The target is a pectinesterase inhibitor domain-containing protein from Rosales.

Target sequence: MASFKFPKHTLLNFLLLLFALSQSFYQLSRLVAADNKLIEIVCHETDMPEVCVQCLTSDPGAETADRLGLTNIVVNCLDNHASSLESNMSNMSSVYKDRSTKKVLLGCSKRYLASKKDLLAAIVSLKSGQFDDAETLVTTTLDRHMSCLKRIKMHKEVKISSKLAYKMKIFEDLCQIADRIIERL

Starting nanobody, numbered sequentially rather than by an antibody scheme: QVQLQESGGGLVQAGGSLRLSCAASGRTRILNVMGWFRQAPGKEREFVTAINLKSGSTNYADSVKGRFTISRDNAKNTAYLQMNSLKPEDTAVYYCAGKKLADVSDLEFFRYWGQGTQVTVSS

Predicted starting complex, target first:
């Protein structure tokens, strides 16, 4: 006995399932668009929205993050930039023969290395809800950066490439962005 | 945030003295530096002095060095400006300012400002 019929109730249930799945997919796409709007809102609360957006959109987790998650992403951007600046200062020190100039550049390298420790501690503080502590760690990072800039400026023979100067400016901007975002937590 | 409120301004004769106070309230734990700026009529705002609240390190503009003294009372979250040997050119609105960064010589990062207090030095 072979049945050739396709039951109408089975077809209706399949169509209802497809409709329910399409509604779920539509709701998910609406949530993704709303998360991109949060990135824009948070970044326009800063003085440097373009740098803020560049950092946040480099991490795919930003699309689903809340304000605290976005803050963690900015601090991770800072840690990555601190690593790059630490290496650049160390490598640059090998270009100069003068001991005093080498000391300034190696001192800058050590400052960025210390800032990496503080930025990791800032992540821990954010997770534990210690926002004043996290803010202090970020502003200490900016203090170390500005101290390095000041010491390089006092050593006129040090030549900073435009590429390195841009990286330093981005780091400075990210410190201020992180501070502004933490203030609103 | 942080709020700053100046007091102690007024009218004084040349050679006289005034003491300004600046009380900080709100999230004062994030402040590392407090200072004073001033603005005379028709001139740009200029730096007067600053103090690191933790270390006590100070910075003074050359025009006030030896005549003005900045101090702090951390228990009261207050900075003081003692102004001695006042001159007519010290006439200005004096603004209290604060920042989170620690370097008293870097003037860029003063983000917190009071409303100002008038100091008038008559000749």
């Amino acid at each position: 006995m072979a049945s050739f019929k396709f039951p109408k109730h089975t077809l209706l249930n399949f169509l209802l399932l497809l409709f329910a799945l399409s509604q779920s997919f539509y709701q998910l796409s609406r949530l993704v668009a709303a998360d991109n709007k949060l990135i824009e809102i948070v970044c326009h609360e800063t003085d440097m929205p373009e740098v803020c957006v560049q950092c946040l959109t480099s991490d795919p987790g930003a699309e689903t993050a809340d304000r605290l998650g976005l803050t963690n992403i900015v601090v991770n951007c800072l840690d990555n930039h601190a690593s790059s600046l630490e290496s650049n200062m160390s490598n640059m020190s090998s270009v100069y023969k003068d001991r005093s100039t080498k000391k300034v550049l190696l001192g800058c390298s050590k400052r960025y290395l210390a800032s990496k420790k503080d930025l990791l501690a800032a992540i821990v503080s954010l997770k534990s809800g210690q926002f004043d502590d996290a803010e202090t760690l970020v502003t200490t990072t900016l203090d170390r950066h500005m101290s390095c800039l000041k010491r390089i400026k006092m050593h006129k023979e040090v030549k900073i490439s435009s590429k390195l100067a841009y990286k330093m400016k981005i780091f400075e901007d990210l410190c201020q962005i992180a501070d502004r975002i933490i203030e609103r937590l | 945030q942080v709020q700053l409120q100046e007091s102690g301004g007024g009218l004084v004769q040349a050679g006289g003295s005034l003491r300004l106070s600046c009380a900080a309230s709100g999230r004062t734990r994030i402040l590392n530096v407090m200072g004073w700026f001033r603005q005379a009529p028709g001139k740009e705002r200029e730096f007067v002095t600053a103090i690191n609240l933790k270390s006590g390190s100070t910075n003074y503009a050359d025009s006030v060095k030896g005549r003005f003294t900045i101090s702090r009372d951390n228990a009261k979250n207050t900075a003081y400006l003692q102004m001695n040997s006042l001159k007519p050119e010290d006439t200005a609105v004096y603004y209290c300012a604060g920042k989170k960064l620690a370097d008293v010589s870097d003037l860029e990062f003063f983000r917190y400002w009071g409303q100002g207090t008038q100091v008038t030095v008559s000749s």

All structures here are computed, and every effect on binding comes from a calculated score rather than an experiment.

What does L101Y do in the nanobody's CDR3 loop? It is predicted to diminish binding sharply. L101 packs against the target's T139, L142 and D143, whereas the mutant has no reliable docked position. The larger, more polar tyrosine probably fits poorly where leucine nestles against the helix. The starting sequence remains the working design.

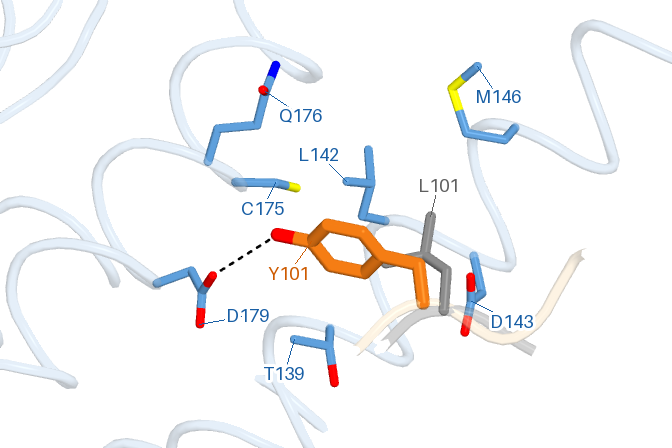
L101Y near target T139, L142, D143 and M146, with the old side chain gray, the new one orange and target residues blue. Dashes in these pictures mark polar contacts in a single prediction; the text goes by what most predictions agree on, which may be fewer bonds.

How does R111E, also in CDR3, fare? This mutant is superior by the score and becomes the working design. R111 hydrogen-bonds to target Q176, while E111 sits near the similarly charged target residues D179 and E183. Elsewhere, binder I30 gains packing on target D132, and binder E108 no longer lies close to the like charge of target E172. The binder also loses the R29 salt bridge to target D132 and the Y112 hydrogen bond to target E183. Glutamate's own contacts do not explain the gain, which may come from these wider shifts.

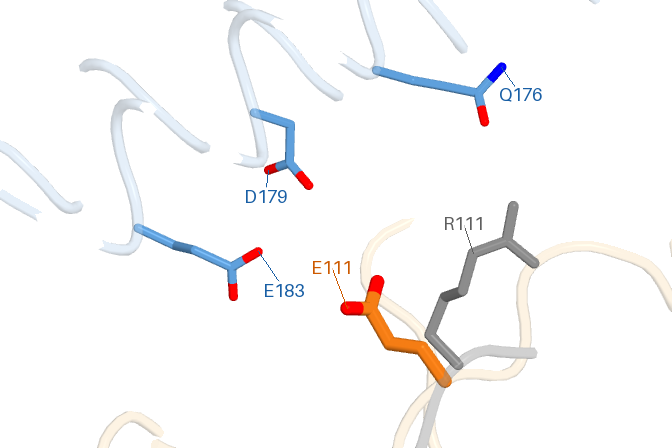
R111E beside target Q176, D179 and E183.

Can arginine stand in for lysine in CDR3, as K100R? The change is predicted to be severely damaging and is not kept. K100 forms salt bridges with the target's E135, D179 and E183 and packs against E135, T139 and D179. With arginine, no dependable complex emerges. Since the charge is the same, this acidic cluster probably suits lysine's compact tip better than a broad, flat guanidinium group.

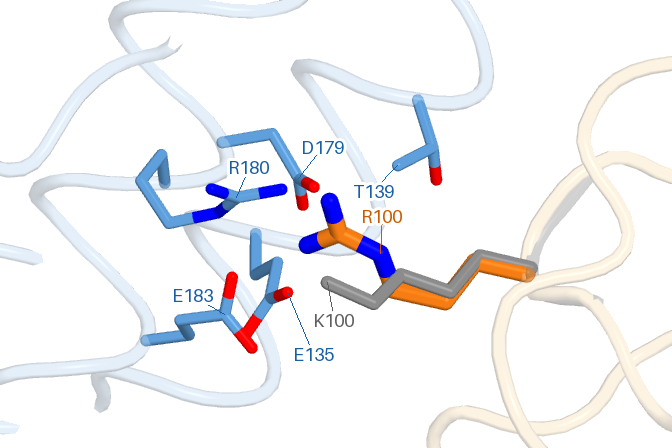
K100R laid onto the earlier design's pose, among target E135, T139, D179 and E183.

What comes of N32R in CDR1? It is predicted to boost binding and joins the working design. N32 has no consistent contact with the target, and R32 only grazes target T136. Binder I30 picks up packing on target E135 as binder K100 gives it up. These small shifts explain little, though a long, positive side chain plausibly suits so acidic a surface.

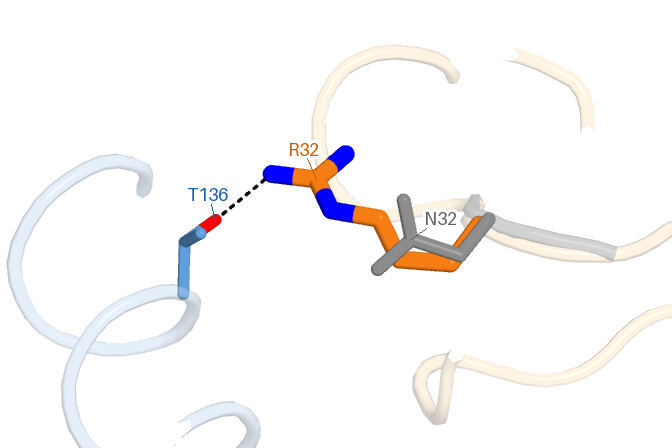
N32R next to target T136.

And reversing a CDR1 charge with R29D? The mutant is far inferior by the score and is dropped. At this stage R29 makes a salt bridge with target D133, and the aspartate version cannot be placed on the target with confidence. An acid facing the target's D132 and D133 probably turns attraction into repulsion.

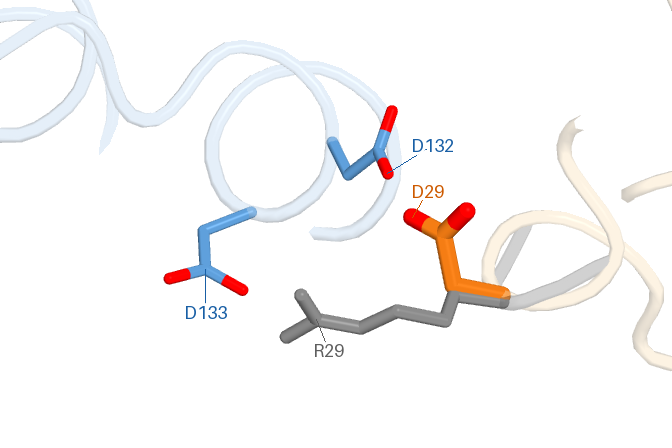
R29D laid onto the earlier design's pose, near target D132 and D133.

What happens with D106L in CDR3? The change is predicted to be advantageous and is carried forward. D106 merely brushes target M146, while leucine packs against it, a natural pairing of two nonpolar side chains. Binder D103 also gains a backbone hydrogen bond to target D143, and binder F109 gains packing on target L142, suggesting that the loop settles better as a whole.

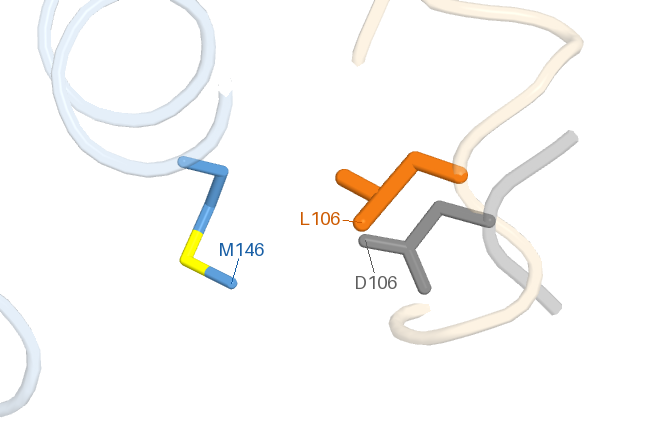
D106L beside target M146.

How does the smaller side chain of L106V compare? It is inferior by the score, so leucine stays. Valine still packs on target M146, and the contacts alone do not separate the two. Being shorter and branched nearer the backbone, it may cover the methionine less fully.

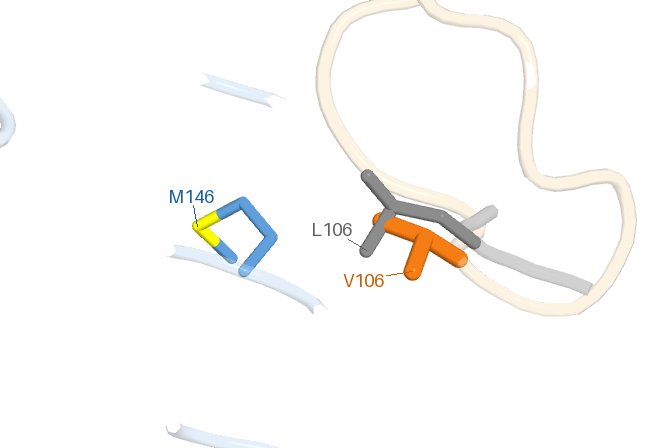
L106V beside target M146.

What if E111F puts an aromatic ring in place of the acid? This is predicted to diminish binding, and E111 is retained. The mutant removes the like-charge pairing with target D179 and E183, but phenylalanine makes only glancing contact with target Q176. Glutamate thus outscores both arginine and phenylalanine here, for reasons the contacts leave unclear.

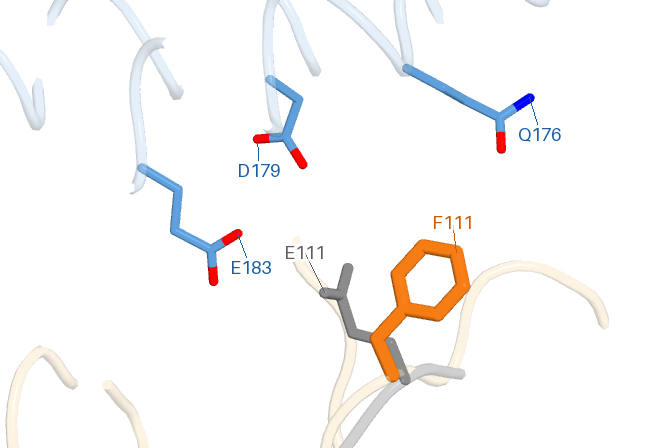
E111F near target Q176, D179 and E183.

What is the effect of F109L in CDR3? The score rates it inferior, and the working design keeps phenylalanine. F109 spans the target's L142, M146 and Q176, while leucine packs only on L142. Binder L101 also loses its packing on target T139, and binder D103 its backbone hydrogen bond to target D143. The ring seems both to cover the nonpolar patch and to steady the loop.

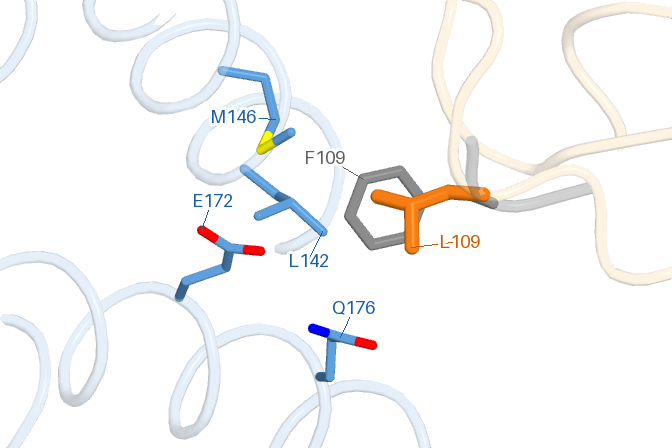
F109L among target L142, M146 and Q176.

How about removing a side chain altogether, with L106G? The change is predicted to be damaging and is set aside. Leucine's packing on target M146 disappears, and glycine makes no lasting contact. With aspartate and valine also scoring below leucine, the position appears to reward a nonpolar side chain with enough reach.

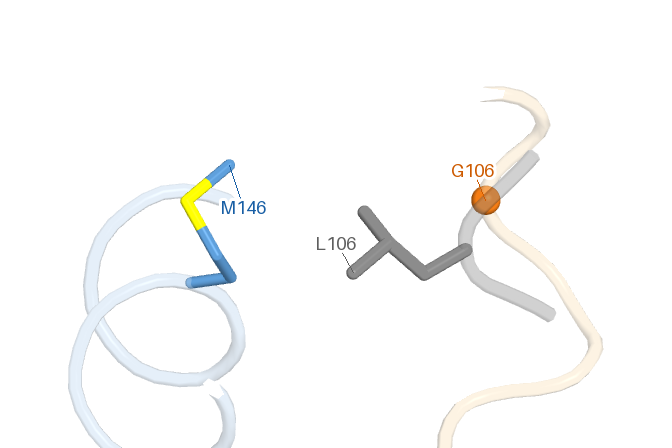
L106G beside target M146.

Where does D103V, in CDR3, leave the design? It is predicted to diminish binding, so aspartate remains. D103 makes a salt bridge with target K150 and a backbone hydrogen bond to target D143. Valine keeps neither and only skims target D143 and S147. On a largely acidic face, K150 offers a positive partner that a nonpolar side chain cannot exploit.

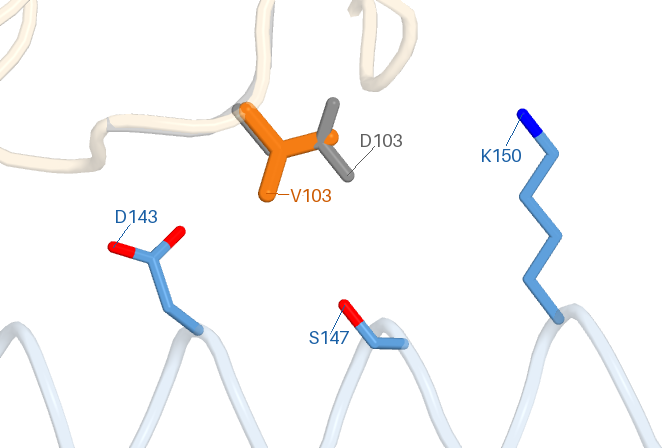
D103V near target D143, S147 and K150.

What does Y112R do at the end of CDR3? It is predicted to be tolerated, with no clear gain, and is not adopted. Y112 has only marginal contact with target E183. Arginine forms a salt bridge there, and binder E111 is no longer close to that acid. Both look favorable, yet the score hardly moves, perhaps because an exposed ion pair adds little in water.

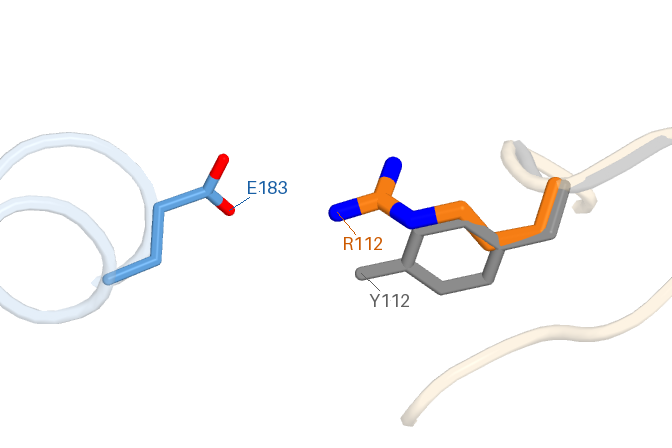
Y112R next to target E183.

Does S105N in CDR3 make a difference? The score is essentially level, and serine stays. S105 hydrogen-bonds to target K150, which asparagine only just reaches. That bond appears dispensable, possibly because binder D103 already pairs with the lysine.

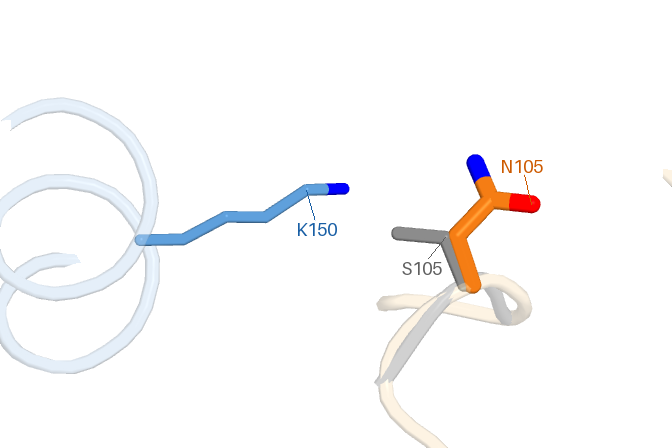
S105N next to target K150.

What follows from shortening a CDR1 side chain with I30V? This mutant is predicted to be tolerated but no better, leaving the working design unchanged. Both isoleucine and valine pack on target D132, so the extra carbon seems to contribute little.

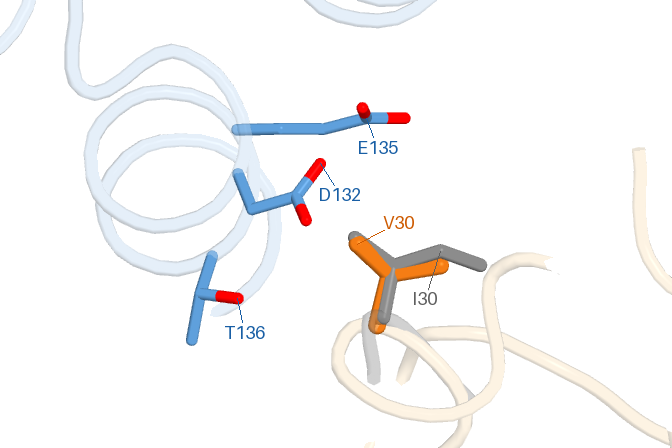
I30V near target D132, E135 and T136.

And a shorter acid in CDR3, E108D? Predicted binding is about the same, and the change is not taken up. E108 lightly touches target M146, and aspartate has no regular contact, so there is apparently little to lose.

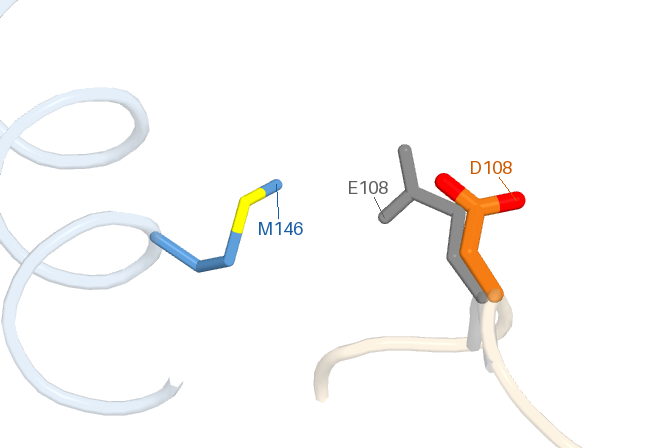
E108D near target M146.

How does K100R fare now that the working design carries N32R+D106L+R111E? It is again predicted to diminish binding drastically, and lysine is kept. Here K100 bridges the target's E135, D179 and E183, packs on T139 and D179, and makes a backbone hydrogen bond to T139. The arginine mutant once more lacks a trustworthy binding arrangement, reinforcing the inference that shape matters here as well as charge.

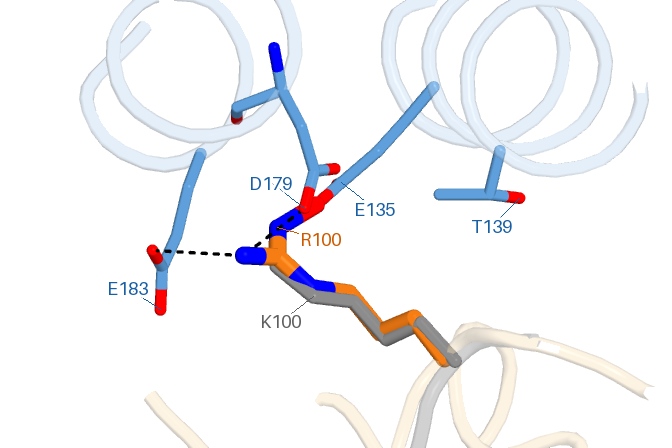
K100R among target E135, T139, D179 and E183.

The best design overall is N32R+D106L+R111E, far superior to the start by the score. Its interface is confidently modelled, and in it binder R32 hydrogen-bonds to target T140.

Final sequence: QVQLQESGGGLVQAGGSLRLSCAASGRTRILRVMGWFRQAPGKEREFVTAINLKSGSTNYADSVKGRFTISRDNAKNTAYLQMNSLKPEDTAVYYCAGKKLADVSLLEFFEYWGQGTQVTVSS

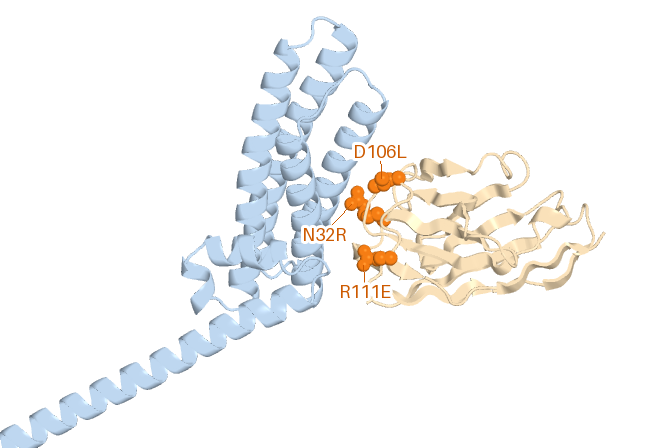
The whole final complex, with the target pale blue, the binder pale orange and the side chains that differ from the start as orange spheres.

What does this target want from a binder? The predictions favor positive charges against its acidic helices, alongside well-fitted nonpolar packing. Binder K100 should stay lysine, meeting target E135, D179 and E183. In CDR1, arginine is favored at 29 and 32, and R27 pairs with target D132 and E135, though it is never varied. Binder L101, L106 and F109 cover the patch around target L142 and M146, and D103 supplies an acid for target K150. Glutamate scores best of the three residues tried at 111, despite its acidic neighbors on the target.

Binder positions 30, 105, 108 and 112 accept the substitutions tried without predicted benefit. The predictions argue most strongly against arginine at 100, tyrosine at 101 and aspartate at 29, and also against shrinking 106 or 109 or replacing the acid at 103 with valine.